# Mutating a minibinder against lumazine synthase

The starting design is a 67-residue helical minibinder that rests its second and fourth helices against 6,7-dimethyl-8-ribityllumazine synthase from Acidimicrobiia.

Target: MTTYVGHLRGEGLRVAVACARFNDLVTERLLTGARDALVRHGVDEASITVVWVPGALELPLVAQRLATSGEVDAVIAVGVVIRGATTHHEHVGGQCAAGLQRVALDTGVPVAFAVLTTDTLDQALERAGAKSGNKGYEAAETALEMADLLRQLPKRAT

Starting binder: SESLFSLFAEIYAEAERRARGDPDEFYRALSELLSMESPYRRRLKEAAGGDLDEVFMALLAFIRAQR

The predicted pose of the binder on its target:
Amino acid sequence: MTTYVGHLRGEGLRVAVACARFNDLVTERLLTGARDALVRHGVDEASITVVWVPGALELPLVAQRLATSGEVDAVIAVGVVIRGATTHHEHVGGQCAAGLQRVALDTGVPVAFAVLTTDTLDQALERAGAKSGNKGYEAAETALEMADLLRQLPKRAT
Amino acid sequence: SESLFSLFAEIYAEAERRARGDPDEFYRALSELLSMESPYRRRLKEAAGGDLDEVFMALLAFIRAQR
Repeated sequence: MTTYVGHLRGEGLRVAVACARFNDLVTERLLTGARDALVRHGVDEASITVVWVPGALELPLVAQRLATSGEVDAVIAVGVVIRGATTHHEHVGGQCAAGLQRVALDTGVPVAFAVLTTDTLDQALERAGAKSGNKGYEAAETALEMADLLRQLPKRAT
Repeated sequence: SESLFSLFAEIYAEAERRARGDPDEFYRALSELLSMESPYRRRLKEAAGGDLDEVFMALLAFIRAQR
């Protein structure tokens, strides 16, 4: 039996964080959490790229551009969608998540995300590193683990 | 020197005025008034000594105090 396990090894990795500006006070904390996780696990700060877009629906397009650039080893998408801030918050969150998943499948570059979909502003604040930890931090750990795992797996046949 | 809680009270009052009783409009207005493009952002940063983490934590405390 052969078992592959990704480890949180950031040394030498180039990581992009795509940030949705809508509700930027919360998104900034998600970015801070992601950066903290990346640096803690050995990613050089000079190798972290940050990109800001207007909202969650713009995240898949910029993630695709980053993932196909040949300049990054992983993408992390962060953002916030609050029910009271849009009339179609579940649709926006779902389309964003589906678009990001497609980028990963199409490019083979891991794309992790912490795009919060909550009913209220305080729920989003709490998930951005208040009491229960930071979802941006968790997404960065996922991105690192996936980047390490994919390098171990057998290469695809051309 | 303005306090963060008095600024948040002002922001919430303005959001409520814009919403005219519509909950969806309230959260839309609140997001706009708290945004980086809002005139309130500079006042919030100054009240927190330039520390956005302090703005974040005070907002959470303010919301909890309103219950």

Binder helix 4 lays V55, F56, L59, L60 and I63 across a helical patch around target L25, L121 and L125. Helix 2 meets the target loops carrying F22 and G84, and salt bridges flank both areas. All structures and binding outcomes here are computational estimates, with nothing measured. Each variant is compared with the parent, meaning the best design so far.

## D53->S/F56->K

This pair is predicted to diminish binding sharply. In the parent's helix 4, D53 pairs with target R29, while F56 lies against target R29, L125 and A128. The variant has no reliable pose, plausibly because it removes an acid and adds a positive charge beside that arginine.

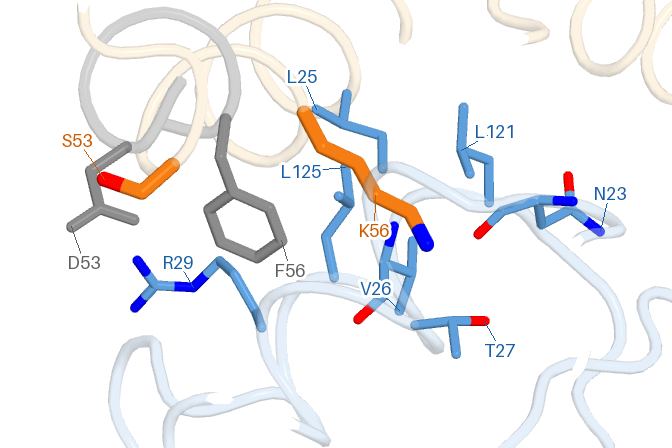
F56->K/D53->S overlaid on the parent's pose near target R29 and L125, with old side chains gray, new ones orange and target residues blue. Each close-up shows one of several predicted models, with close polar atoms joined by dashes; the discussion ignores those that don't recur across predictions.

## D24->A/S31->A

These helix 2 mutations give a predicted gain. Binder D24 only grazed target G84 and T87, and alanine makes no lasting contact. Binder A31 still touches target F22 but gives up serine's hydrogen bond to target N23. A methyl may suit the aromatic neighbor better, though either mutation could be responsible. Both carry forward into the new parent.

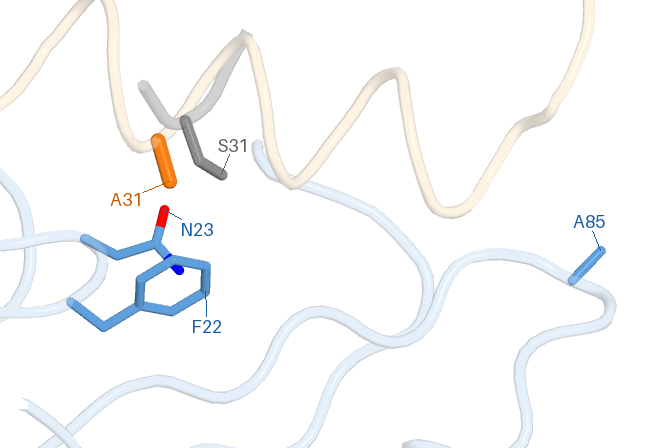
S31->A beside target F22, N23 and A85.

## R28->A/R41->I

A large predicted loss follows, with no trustworthy pose. Binder R28 in helix 2 only brushed target F22 and H89, whereas R41 in helix 3 formed a salt bridge with target D24. Losing that charge pair is the likelier cause.

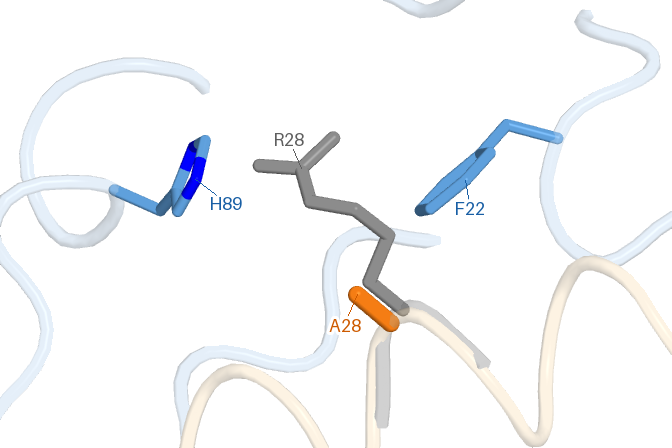
R28->A overlaid on the parent's pose near target F22 and H89.

## A31->T/L59->Y

Predicted binding drops steeply, and again the pose is uncertain. Binder A31 sat against target F22, and L59 in helix 4 against target L125. Both replacements add bulk and a hydroxyl, which these nonpolar contacts may not accommodate.

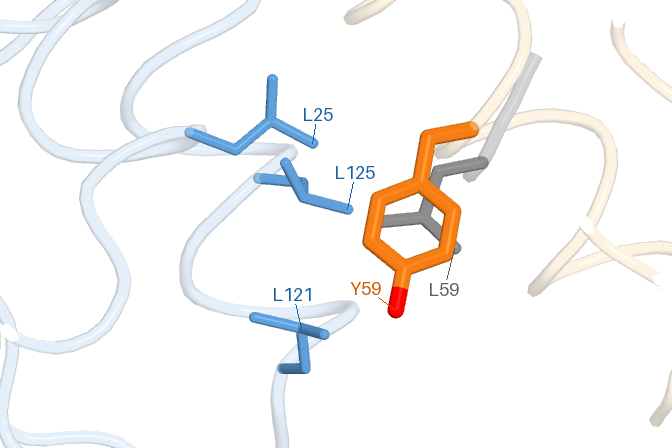
L59->Y among target L25, L121 and L125.

## F56->V/R67->N

Predicted binding is essentially unchanged, so the parent stays. Binder V56 keeps target R29 and L125, trading target A128 and A130 for L25. At the binder's tail, N67 drops the salt bridge to target D122. Apparently this parent can manage without the ring and that bridge.

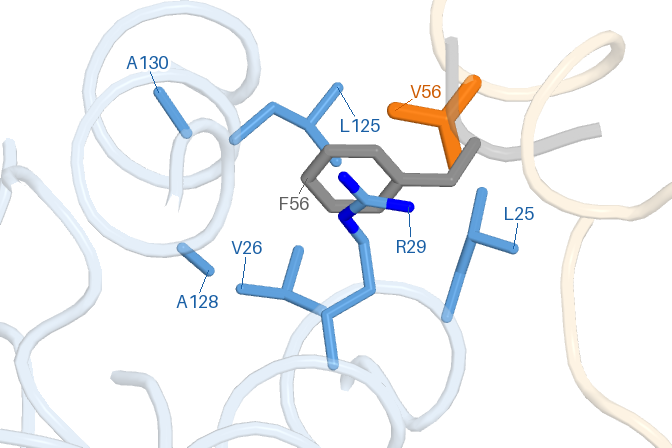
F56->V near target L25, R29 and L125.

## L60->G/R67->Y

This variant is also predicted to bind about as well as the parent, which is retained. Binder L60 covered target D122, L125, E126 and A130, while glycine just skims the first two. Binder Y67 loses the bridge to target D122. The contacts don't explain why so much can be spared.

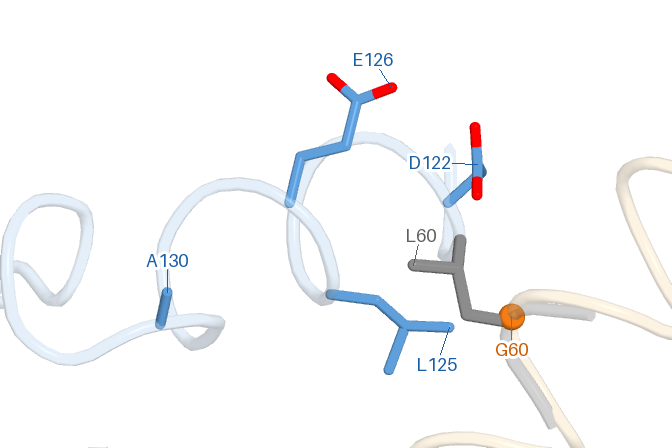
L60->G facing target D122, L125, E126 and A130.

## Y27->Q/E37->A

Together these are predicted to boost binding. In helix 2, Y27 lay against target I82, G84 and T120. Glutamine touches target I82, A85 and T120 and hydrogen bonds to the backbone of target L121. Binder Y12 also gains a hydrogen bond to target D122.

Binder loop position 37 has no persistent contact before or after, so the glutamine's bond is an appealing explanation, although its effect is not isolated. This variant becomes the parent.

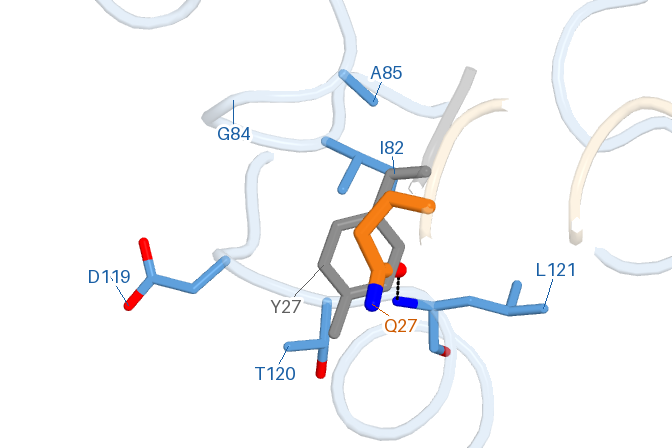
Y27->Q near target I82, A85, T120 and L121.

## D53->E/F56->M

The result is a large predicted loss. Binder E53 forms a salt bridge with target R29, which D53 now scarcely reaches. However, binder M56 keeps only target R29 and L125, where phenylalanine also covered V26, A128 and G129. The bridge seemingly cannot offset the reduced packing.

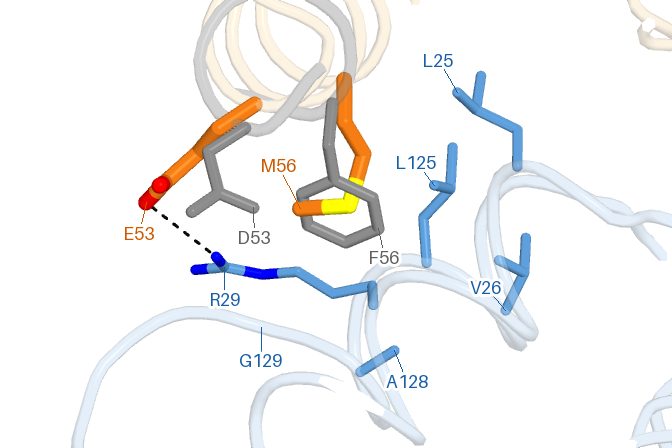
F56->M/D53->E near target V26, R29 and L125.

## Y12->R/F56->T

Binding is predicted to fall heavily. In helix 1, R12 loses tyrosine's hydrogen bond to target D122 and forms no stable salt bridge in its place. Binder T56 retains only target R29 and L125, and its hydroxyl may suit this largely nonpolar patch poorly.

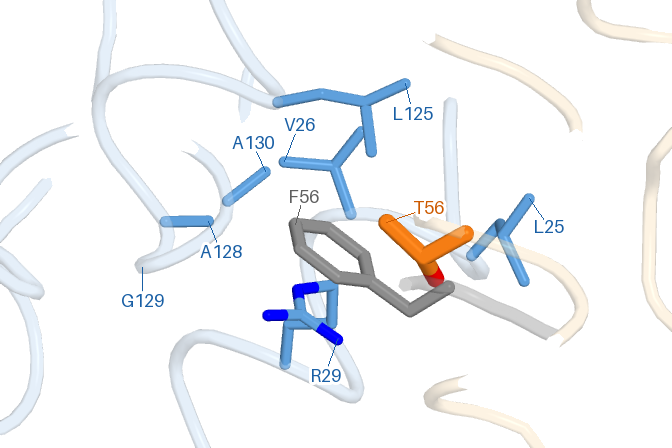
F56->T near target V26, R29, L125 and A128.

## L60->V/R64->Q

These helix 4 mutations bring a large predicted loss. Binder V60 keeps target L125 but exchanges target E126 and G129 for A130. Neutral Q64 loses arginine's salt bridge to target E126. Since an earlier parent tolerated glycine at 60, the missing bridge is the stronger suspect.

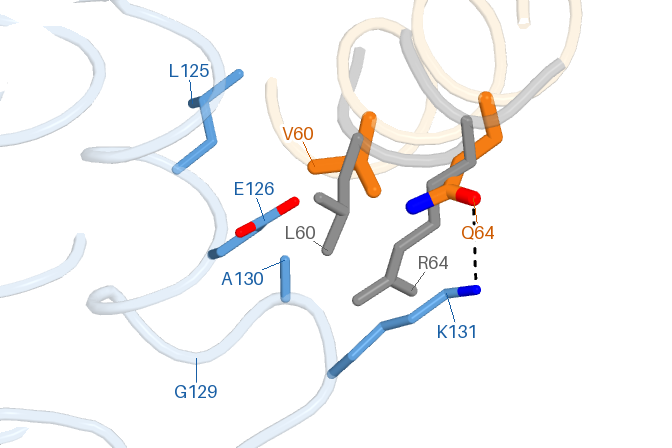
L60->V/R64->Q near target L125, E126 and G129.

## R28->L/M36->Y

This combination is predicted to diminish binding. Binder L28 touches target A85 just as arginine did. In the binder loop, Y36 keeps methionine's contact with target R21 and its backbone hydrogen bond to target D24, but no longer packs against that aspartate. Flexible methionine may fit there better.

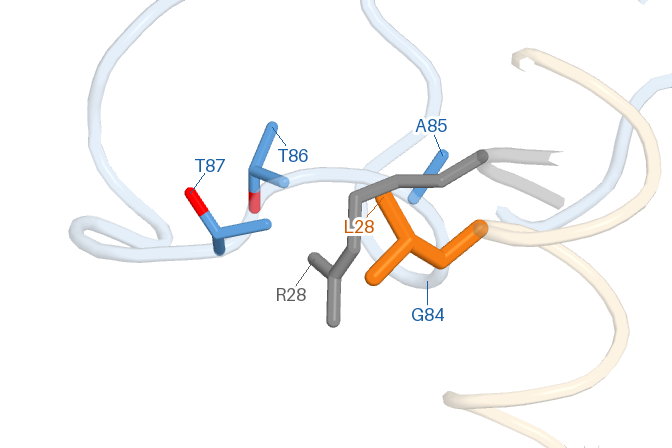
R28->L beside target G84, A85 and T86.

## Y12->F/A24->V

Here the predicted loss is large. Binder F12 lacks the hydroxyl that bonded to target D122. Binder V24 sits against target G84 and A85, which alanine hardly reached, while binder R28 loses target A85. The missing bond, crowding at the loop, or both could be responsible.

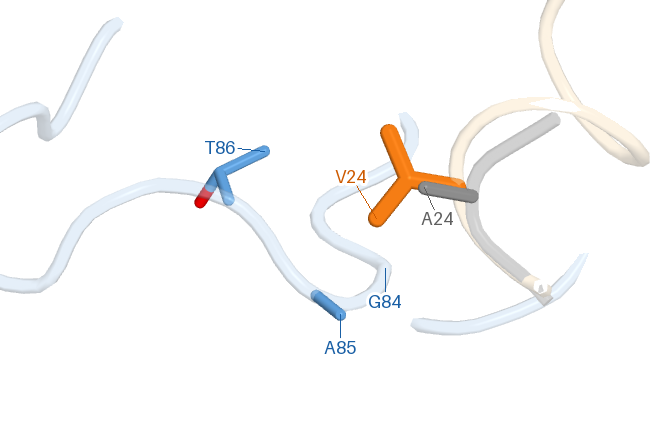
A24->V beside target G84, A85 and T86.

## L34->I/R67->S

The pair is predicted to diminish binding greatly. In helix 2, L34 only grazed target D24 and L121, whereas isoleucine rests on target L25 and L121. Yet binder A31 loses target F22 and Q27 loses target I82, suggesting that the helix shifts. Binder S67 also gives up a salt bridge, now to target E126, though earlier replacements at 67 were tolerated.

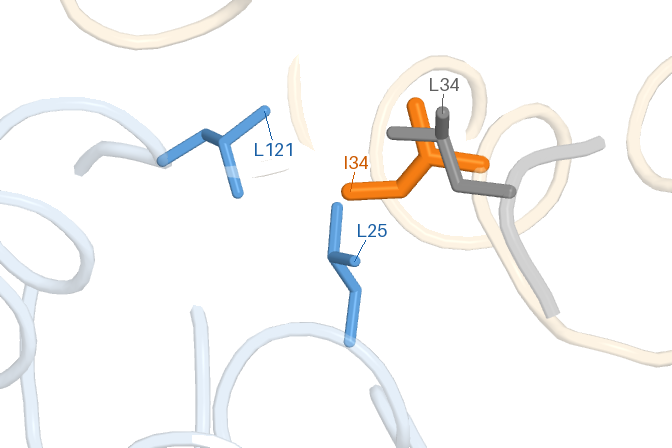
L34->I near target L25 and L121.

## A31->G/L60->Y

A predicted loss results. Binder Y60 spreads over target D122, L125, E126 and A130 and hydrogen bonds to E126. Meanwhile, binder G31 loses target F22, and Q27 loses its bond to the target L121 backbone. The helix 4 additions may come at the expense of helix 2.

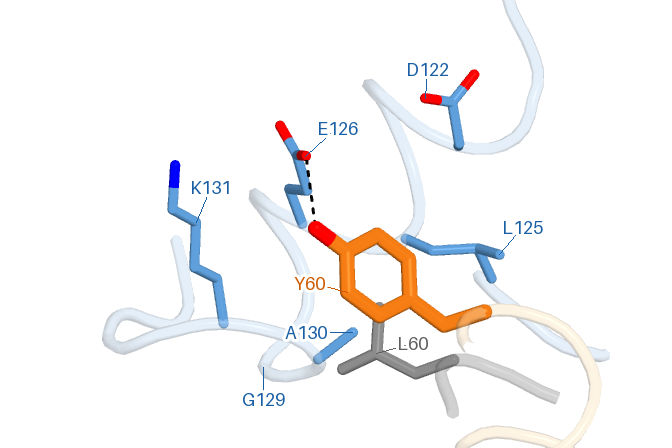
L60->Y near target D122, L125, E126 and A130.

## Q27->Y/A31->S

Restoring these two starting residues is predicted to diminish binding sharply. Binder S31 keeps target F22 and bonds to the backbone of target N23. Binder Y27 touches target G84 and A85 but loses target I82, T120 and the L121 backbone bond. This suggests that at least one of Q27 and A31 contributed to the earlier predicted gains.

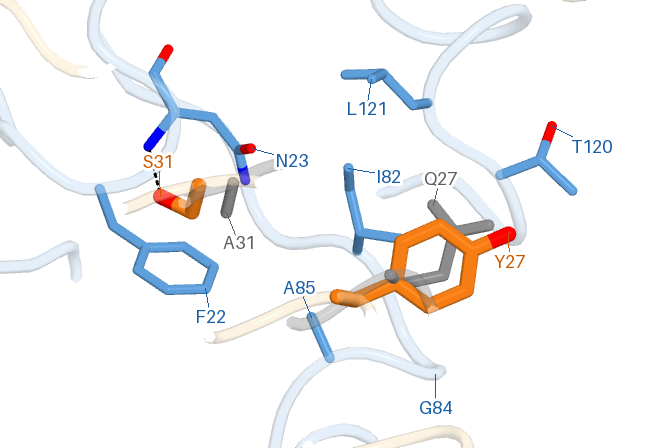
Q27->Y/A31->S near target F22, N23, G84 and L121.

## A24->Y/A31->V

Predicted binding declines. Binder Y24 settles against target G84 and A85, and V31 adds target N23 to the F22 contact. As in the variant with valine at 24, binder R28 loses target A85, hinting that extra bulk displaces neighboring contacts.

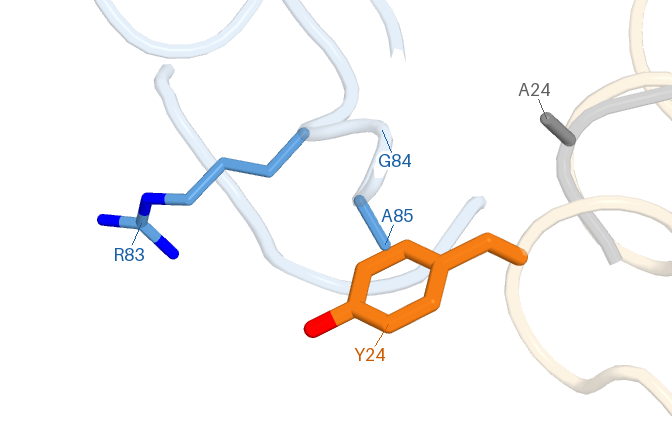
A24->Y beside target R83, G84 and A85.

## A31->M/F56->Y

This variant shows a large predicted loss. Binder M31 extends beyond target F22 to N23, I82 and A85. Binder Y56 keeps phenylalanine's partners, adds target L25 and bonds to the backbone of target L125 and G129. Binder R64 stops packing against target E126, but the otherwise richer contacts don't explain the outcome.

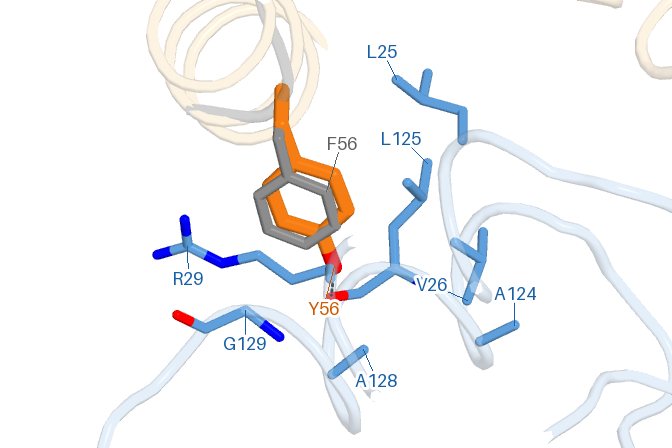
F56->Y near target L25, R29, L125 and G129.

## R41->Y/F56->I

Binding is predicted to weaken considerably. Binder Y41 cannot replace the salt bridge to target D24. Binder I56 gains target L25 but loses target V26, A128 and G129. Because the similar valine was tolerated in an earlier parent, the lost bridge may matter more.

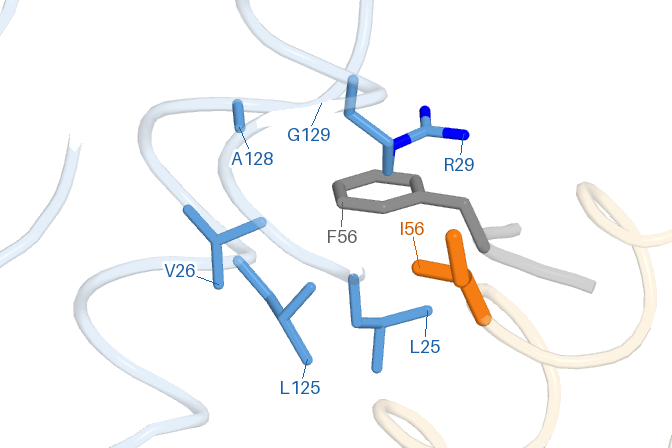
F56->I near target L25, R29 and L125.

## The resulting design

The best design overall carries D24->A/Y27->Q/S31->A/E37->A. It has a confidently modelled interface and a large predicted gain over the start.

Final binder: SESLFSLFAEIYAEAERRARGDPAEFQRALAELLSMASPYRRRLKEAAGGDLDEVFMALLAFIRAQR

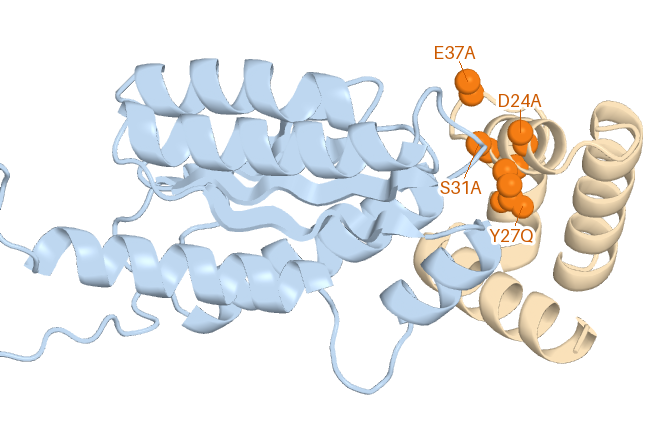
The final complex, with the target pale blue, the binder pale orange and the mutated side chains as orange spheres.

## What this target wants

The predictions favor a nonpolar helix face over target L25 and L125, supplied by binder V55, F56, L59, L60 and I63. Phenylalanine is the best-supported choice at 56, although valine at 56 and glycine at 60 were each tolerated in an earlier parent.

On helix 2, they favor alanine at 31 against target F22, a small residue at 24, and glutamine at 27 to reach the target L121 backbone. Binder M36 suits target R21 and D24. The target's acids are best met by binder R41 at D24, Y12 at D122 and R64 at E126, while the case for R67 is weaker.

The models argue against removing those three polar anchors, enlarging positions 24 or 31, or placing lysine near target R29. Because mutations came in pairs, these individual preferences remain inferences, and extra contacts alone are a poor guide to predicted binding.